# Nanobody design against a Uma2 family endonuclease

The target is a Uma2 family endonuclease from Chloroflexota.

Target sequence: MAADPRGLSMSVEEYLELDRNSLDTRYEYIDGYVYMLAGGTADHSTIGINVITLLHRLLHSSSCRVYNSDLRVRLSKKRFVYPDVTVSCDPRDRGKIDIVEYPRLIVEVLSPSTEGYDRGRKFSYYRACPVLQEYVLIDAQRQAVEVFRRETENLWTLHPFGPGDTIELTSIGVSFLIDAVYENVMLPDDSPADA

Starting nanobody, numbered sequentially along the chain: DVQLVESGGGLVHPGGSLRLSCAASGRTSSIIAMGWFRQAPGKDREFVAAISWSNGFTYYADSVQGRFTISRDNDKNSVYLQMNSLKPEDTAVYYCAAARRGALVSDPDNYDYWGRGTQVTVSS

Here is the predicted structure of the unmutated complex.
């Protein structure tokens, strides 16, 4: 999504009323401006489902809960987003109806139209959220997952994963094969000869 | 299947050190992580440490961070737990465990294979 206004500027209170009352569209809010969300492809949706299902299963005995793209996440007083997957492990998020305020890990599934934004300006908004520990970017075109991990308040490290690798999400203590992310996804370079 | 055999347990004075070993045999190519758990009498089994098999990333329980070090030798299909600055509360049976698929590394229910355990006693 571009950083320029989409014709709407409003207060947080006005945004929340708009977004809560919207029947068929979700809106993100960044620093006074509202942005309409677009739908994804079948592969984008399948990757999201794989991640949600996997993490839901692995985290069932823990204090963490996994949310899909239907739940609003508050990054700051003036920033609200709908990531593809959100994990919160904070009891203060328990019992809230329509929001996560303490995201520990966020996953975005990349598309060609959103990759620049997700890697650039959107990541800067995530870095500014002090409770967020890991930001995961999943490529929908090939087996590639990048984990950006907070080491200190202002220091992040990049951990890339590719075919055959085991992904580590240290903020939530889970480990799994990258293959699980791409189950039932037909990638352009999924030739039998590439095994 | 995978079989796990622990060794290296024993009696040690507080402040001492022990090194536990766990040798894996059988169909070990499917292991993605190995870990150590411990169980004191009358208590639930608790997580100690784990290591990812492919990239060697390590995980530690808060109670052992900085004192214990997990390591691996993929050529020998073995993991090791170096235990330094041992305390009486470290007294327990220590179990080696292995996971074949995704794991919450601290959850014993996520591990598919278990060793028989080795006793560690820290006593003056």
């Amino acid at each position: 999504m571009a950083a320029d206004p989409r014709g709407l500027s409003m207060s947080v209170e006005e945004y929340l009323e708009l977004d809560r009352n919207s029947l068929d569209t979700r809106y993100e809010y960044i620093d006074g401006y509202v942005y309409m969300l677009a739908g994804g492809t079948a592969d984008h949706s399948t990757i999201g489902i794989n991640v949600i299902t996997l993490l839901h299963r692995l985290l069932h005995s823990s204090s963490c809960r996994v949310y899909n793209s239907d739940l609003r996440v508050r990054l700051s007083k003036k920033r609200f987003v709908y990531p593809d997957v959100t994990v919160s492990c904070d009891p203060r998020d328990r019992g809230k109806i329509d929001i996560v305020e303490y995201p520990r890990l966020i996953v975005e599934v990349l598309s060609p139209s959103t990759e620049g934004y997700d890697r650039g300006r959107k990541f800067s908004y995530y870095r500014a959220c002090p409770v967020l520990q890991e930001y995961v970017l999943i490529d929908a075109q090939r087996q590639a997952v990048e984990v950006f991990r907070r080491e200190t308040e202002n220091l992040w490290t990049l951990h890339p994963f590719g075919p055959g690798d085991t992904i580590e999400l240290t903020s939530i203590g889970v480990s799994f094969l990258i293959d699980a992310v791409y189950e039932n996804v037909m990638l352009p370079d999924d030739s039998p000869a590439d095994a | 299947d995978v079989q796990l055999v622990e060794s290296g347990g024993g009696l040690v004075h507080p402040g001492g050190s022990l090194r536990l070993s766990c040798a894996a045999s059988g169909r070990t190519s499917s292991i993605i992580a190995m870990g150590w758990f411990r169980q004191a009498p009358g208590k639930d089994r608790e997580f100690v440490a784990a290591i990812s098999w492919s990239n060697g990333f390590t995980y530690y329980a808060d109670s052992v961070q900085g004192r214990f070090t997990i390591s691996r030798d993929n050529d020998k299909n073995s993991v090791y737990l170096q235990m330094n600055s041992l305390k009486p509360e470290d007294t327990a049976v220590y179990y080696c465990a292995a996971a074949r698929r995704g794991a919450l590394v601290s959850d014993p229910d996520n591990y598919d294979y278990w060793g028989r355990g080795t006793q560690v006693t820290v006593s003056s």

Every structure and outcome here is a model's prediction, and none comes from an experiment.

## The CDR3 and CDR2 polar contacts

What happens when the binder's Asp107 loses its charge? This CDR3 residue hydrogen-bonds to Ser61 in a target loop, and D107N turns its carboxylate into an amide. The swap is predicted to weaken binding, and the model can no longer place the nanobody with confidence. Asparagine can also bond to a serine, so the cause is unclear, though the charged group may be the better acceptor here. The starting design remains the parent, the best design so far and the base for the next variant.

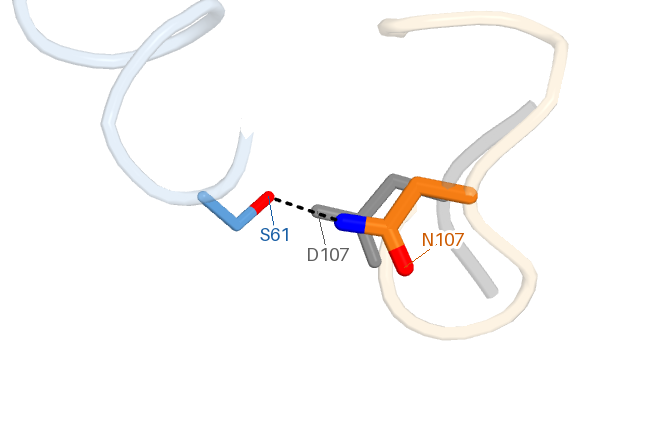
D107N beside target Ser61, with the old side chain in gray, the new one in orange and the target's residues in blue. Only one of the repeated predictions is pictured each time, with dashes for its possible hydrogen bonds; some don't hold up in repeat predictions, and the text doesn't count them.

How does a long, positive side chain fare in CDR2? N55R replaces an asparagine that hydrogen-bonds to the backbone of target Thr166 and rests against Glu168. This swap is expected to help, and the variant becomes the parent.

Arg55 forms a salt bridge with the target's Asp165, bonds to the backbone of Pro160 and lies against Phe161 and Glu168. Elsewhere on the binder, Ile32 gains contact with target Thr166 and Ser175, while Tyr59 loses its hydrogen bond to Glu168. Arginine's reach and charge probably suit this acidic patch.

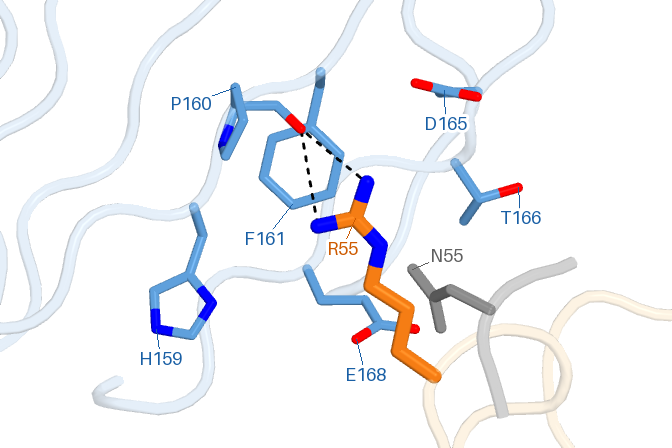
N55R with target Pro160, Phe161, Asp165, Thr166 and Glu168.

## CDR1 and CDR3 along the target's 173–177 strand

Does arginine suit position 104 in CDR3? L104R replaces a leucine that sits against target Gly173 and Val174. By the model, the variant is far less likely to bind, so the parent keeps its leucine. No reliable pose emerges in which to read new contacts. A plausible explanation is that the swap pushes a long, charged group into a nonpolar spot, where little makes up for the water it must shed.

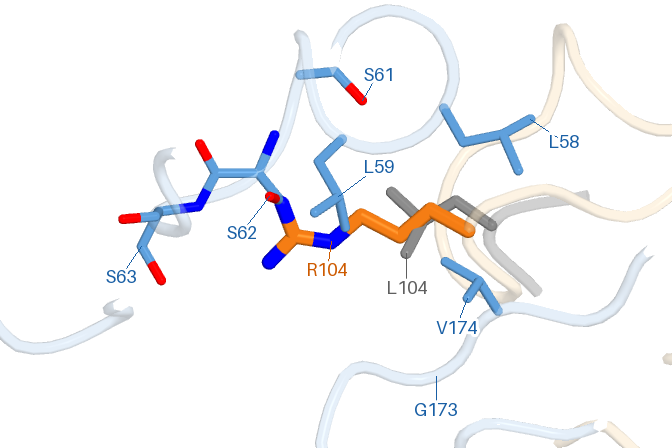
L104R laid onto the parent's pose, near target Leu58, Gly173 and Val174.

Can CDR1 use a polar residue at position 32? The binder's Ile32 leans on target Thr166, Ser175 and Leu177, and I32N puts a small amide in its place. The swap is expected to hurt badly and is dropped. The model loses confidence in how the two proteins meet. Although the target's threonine and serine offer hydroxyls, isoleucine's close nonpolar fit seems to be worth more than any hydrogen bond asparagine might make.

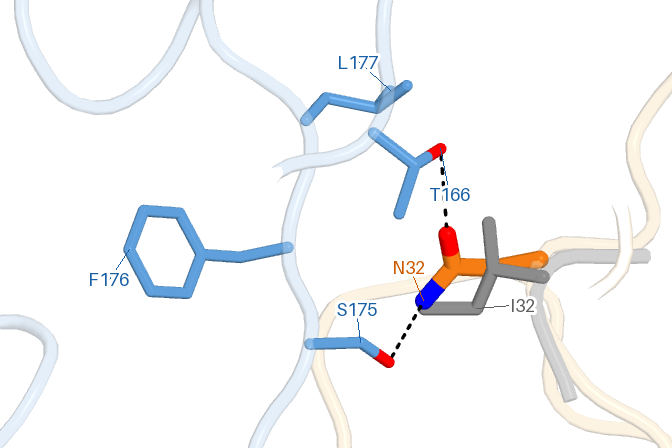
I32N with target Thr166, Ser175 and Leu177.

What about an aromatic ring at binder position 104? L104Y trades the leucine over target Gly173 and Val174 for a larger, mostly nonpolar side chain. Predicted binding weakens sharply, and leucine stays. Again there is no trustworthy complex to inspect. Tyrosine carries no charge, so charge cannot be the whole story at this position, and the space may simply be too tight for a long or bulky residue.

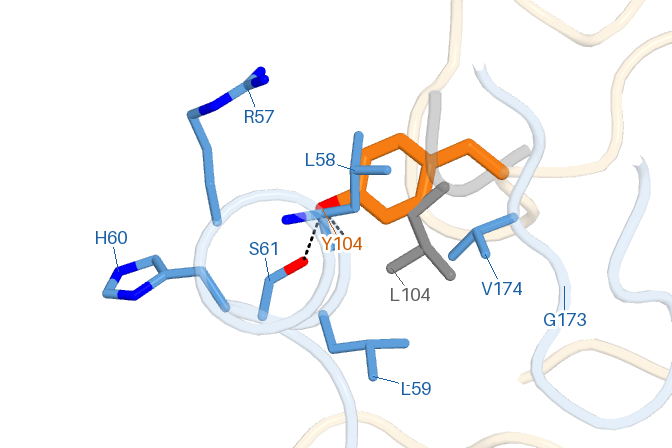
L104Y near target Leu58, Gly173 and Val174.

Are isoleucine and leucine interchangeable in CDR1? I32L keeps the size and greasiness of the side chain touching target Thr166, Ser175 and Leu177, but moves its branch one carbon outward. The model rates this variant much less likely to bind, and the parent is unchanged. With no dependable pose, the reason has to be inferred. Isoleucine branches right next to the backbone, a shape that may fit this surface or steady the loop in a way neither leucine nor asparagine can.

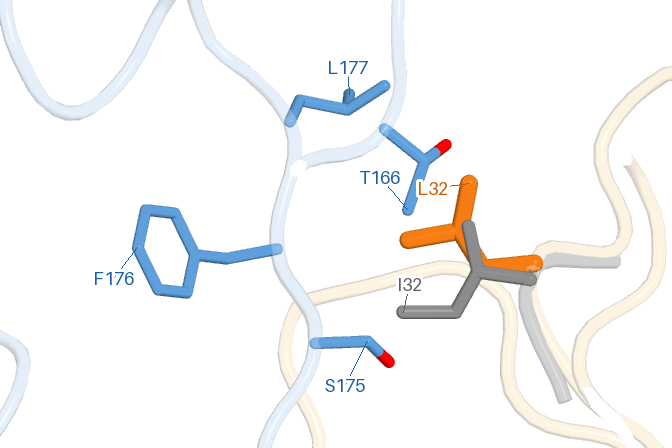
I32L with target Thr166, Ser175 and Leu177.

What does a proline do to CDR3? R101P replaces a binder arginine that only grazes target Ser175. The swap is predicted to weaken binding severely, so it goes no further. The model finds no convincing arrangement, which the loss of such a faint contact hardly explains. Proline restricts the backbone and has no amide hydrogen to donate, so it may disturb the neighboring stretch of CDR3, where Ala103 and Val105 make backbone hydrogen bonds to the target.

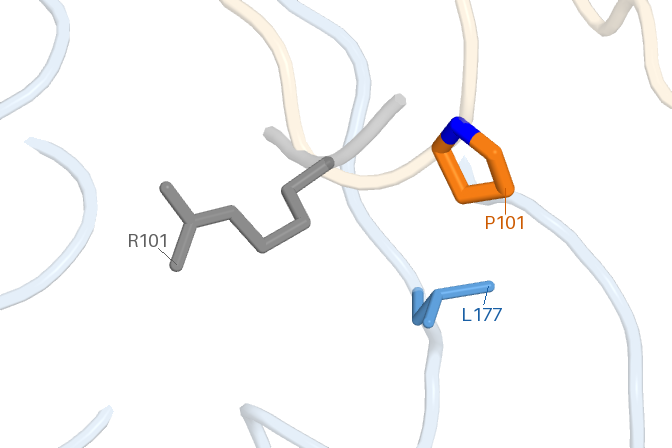
R101P beside target Leu177.

## Around the target's Glu168, Ser175 and Ser61

Does a longer polar side chain matter at position 52 in CDR2? The binder's Ser52 touches and hydrogen-bonds to target Glu168, and S52N replaces its hydroxyl with an amide. Predicted binding is about the same, and the parent keeps serine. Asn52 holds on to Glu168 and adds a hydrogen bond to target Ser175, while the binder's Tyr59 slips off Thr170. The gain and loss may cancel, or the new bond may be worth little more than the bonds to water it replaces.

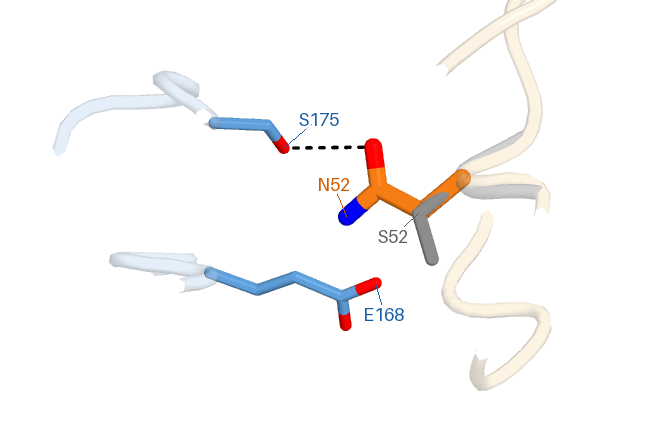
S52N with target Glu168 and Ser175.

How does a large side chain fare at binder position 107? D107Y exchanges the aspartate bonded to target Ser61 for tyrosine. This is expected to hurt a great deal, and aspartate is retained. The variant's placement is too uncertain to show new contacts. Tyrosine can form hydrogen bonds, but its hydroxyl sits much farther from the backbone, so it may overshoot the serine or crowd the target loop.

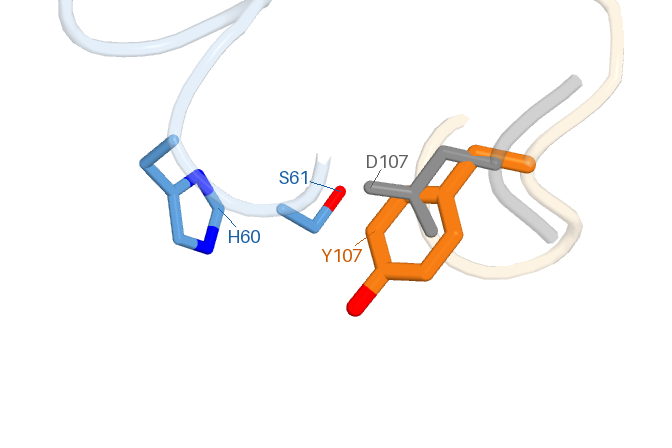
D107Y beside target His60 and Ser61.

What comes of enlarging Ala103 in CDR3? This binder residue pairs backbone to backbone with target Ser175, and A103V adds two methyl groups to its side chain. The variant is far more likely to bind, by the model, and it takes over as the parent.

Val103 keeps the backbone bond and now also presses against Ser175. That modest addition may not account for so large a gain. Valine also favors an extended backbone more than alanine does, so it could help hold CDR3 in the shape needed to pair with the target strand.

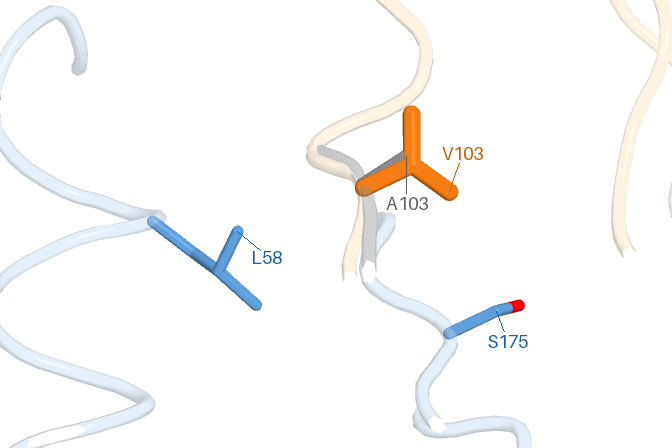
A103V with target Leu58 and Ser175.

Can glutamine stand in for the binder's Ile32? In this parent the isoleucine contacts target Thr166 and Ser175, and I32Q offers them a longer, flexible, polar side chain. A large drop in binding is predicted, and the swap is discarded. The model cannot settle on a pose. Asparagine, leucine and glutamine differ in size and polarity, but all lack isoleucine's branch next to the backbone, which points toward shape as the requirement.

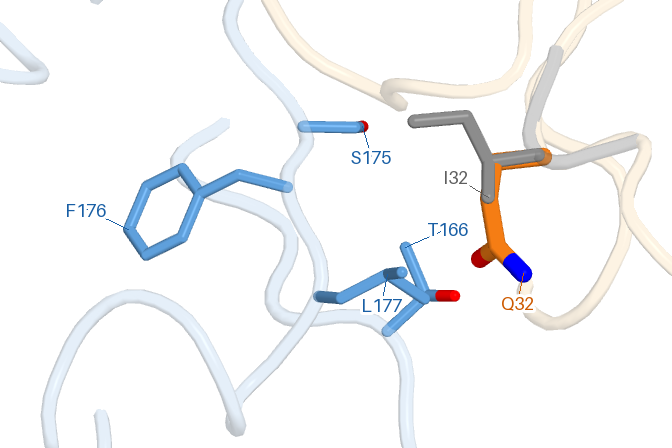
I32Q laid onto the parent's pose, near target Thr166, Ser175 and Leu177.

Is histidine a match for tyrosine at position 59? This CDR2 tyrosine lies on target Gly173, and Y59H gives it a smaller, more polar ring. The swap is expected to hurt, so Tyr59 stays. His59 only brushes the target's Thr170 and Gly173. Glycine has no side chain to meet a partner halfway, so covering it probably takes the reach of the larger ring.

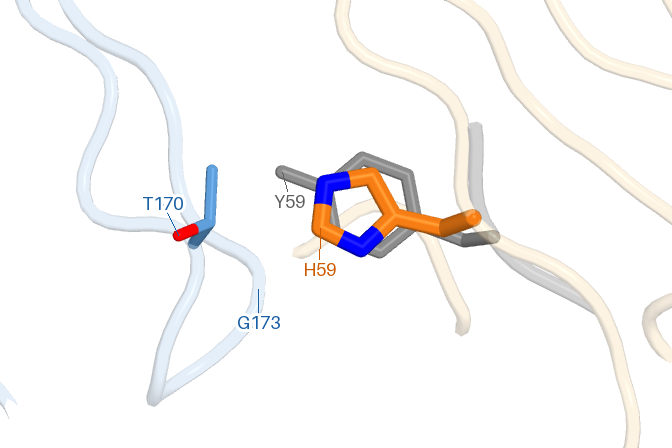
Y59H with target Thr170 and Gly173.

How does D107N behave now that the parent carries N55R/A103V? As before, the binder's aspartate hydrogen-bonds to target Ser61. This time the swap leaves predicted binding essentially unchanged, and it is not adopted. Asn107 makes the same bond, so the negative charge is not essential. The earlier penalty may reflect a more fragile starting interface, which is a reason to retest a swap after its parent changes.

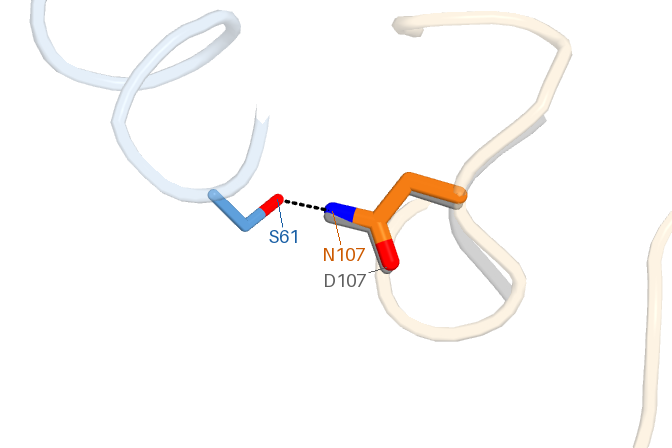
D107N beside target Ser61.

## The target's Leu58 and the acidic patch

What does a methyl group do at position 102 in CDR3? The binder's glycine makes only glancing contact with target Leu58, Ser175 and Phe176, and G102A gives it the smallest carbon side chain. The swap is predicted to strengthen binding and is carried forward.

Ala102 nestles against the target's Leu58, in a helix, and Phe176, in the strand. Next door, the binder's Arg101 gains a backbone-to-backbone hydrogen bond with target Leu177. The methyl probably fills a small nonpolar gap, and losing glycine's flexibility may help extend the strand pairing. The new bond also offers a possible reason why proline fits poorly at 101.

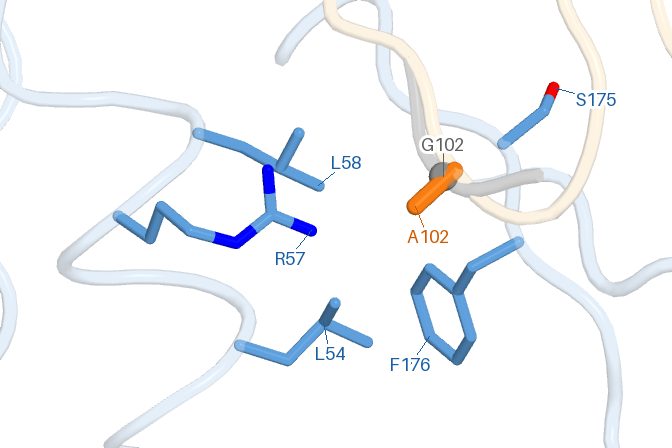
G102A with target Leu58, Ser175 and Phe176.

How does a smaller, polar residue do at binder position 104? In the new parent, Leu104 touches target Leu58, Gly173 and Val174, and L104T shortens it and adds a hydroxyl. By the model, the variant is less likely to bind, and leucine remains. Thr104 still meets Val174 and hydrogen-bonds to the backbone of Leu58, but it no longer fits snugly against Leu58 or Gly173. Together with the arginine and tyrosine variants, this suggests the site prefers a medium-sized nonpolar side chain.

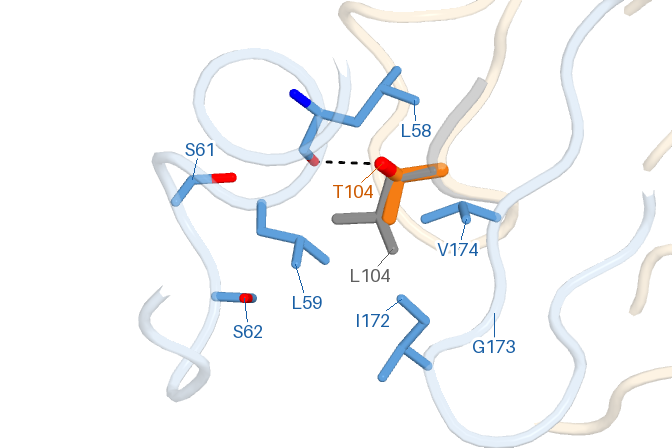
L104T with target Leu58, Gly173 and Val174.

Does it matter if position 55 returns to asparagine? R55N removes the binder arginine that pairs with target Asp165, bonds to Pro160's backbone and to Glu168, and rests on Phe161. The reversal is predicted to weaken binding, so Arg55 is kept. Asn55 merely sits against Glu168. The binder's Tyr59 recovers its hydrogen bond to that glutamate, while Ser52 fits against it less closely. Arginine's long reach appears to count even after the CDR3 changes.

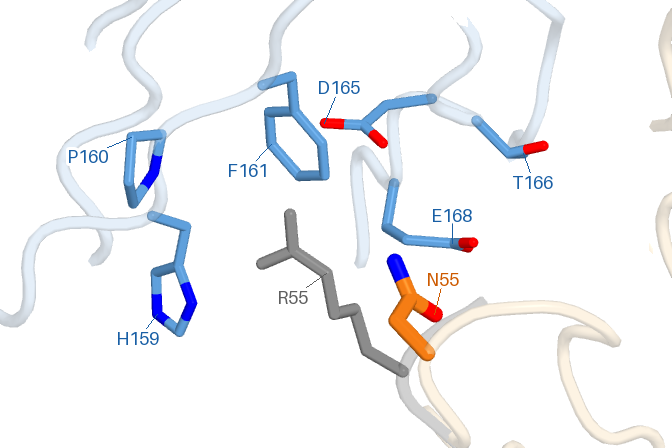
R55N with target Pro160, Phe161, Asp165 and Glu168.

## What this target wants from a binder

The best design overall is N55R/G102A/A103V. It is predicted to bind far better than the starting nanobody, and the model is confident in its interface.

Its sequence is: DVQLVESGGGLVHPGGSLRLSCAASGRTSSIIAMGWFRQAPGKDREFVAAISWSRGFTYYADSVQGRFTISRDNDKNSVYLQMNSLKPEDTAVYYCAAARRAVLVSDPDNYDYWGRGTQVTVSS

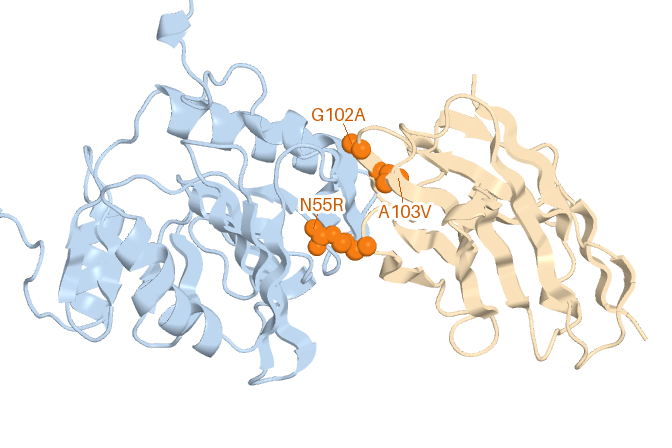
The whole final complex, with the target in pale blue, the binder in pale orange and the side chains that differ from the start as orange spheres.

The predictions favor a CDR3 that runs along the target's strand, with the backbones of binder residues 101, 103 and 105 bonded to Leu177, Ser175 and Gly173. They favor compact nonpolar side chains along this stretch: alanine at 102 against target Leu58 and Phe176, valine at 103 against Ser175, and leucine at 104 over Leu58, Gly173 and Val174. In CDR1, isoleucine at 32, on target Thr166, Ser175 and Leu177, is preferred to every alternative tried.

In CDR2, the model favors arginine at 55 reaching toward target Asp165, a small hydrogen-bonding residue at 52 facing Glu168, and tyrosine at 59 covering Gly173. The binder's Phe57 also rests on target Thr170, though no variant tests it. Position 107 does best with a short partner for target Ser61, and aspartate is the safer choice across parents.

The predictions argue against proline at 101, charged, bulky or small polar residues at 104, tyrosine at 107, histidine at 59, and even a swap as mild as leucine at 32. They also give little reason to add a hydrogen bond at the cost of close packing.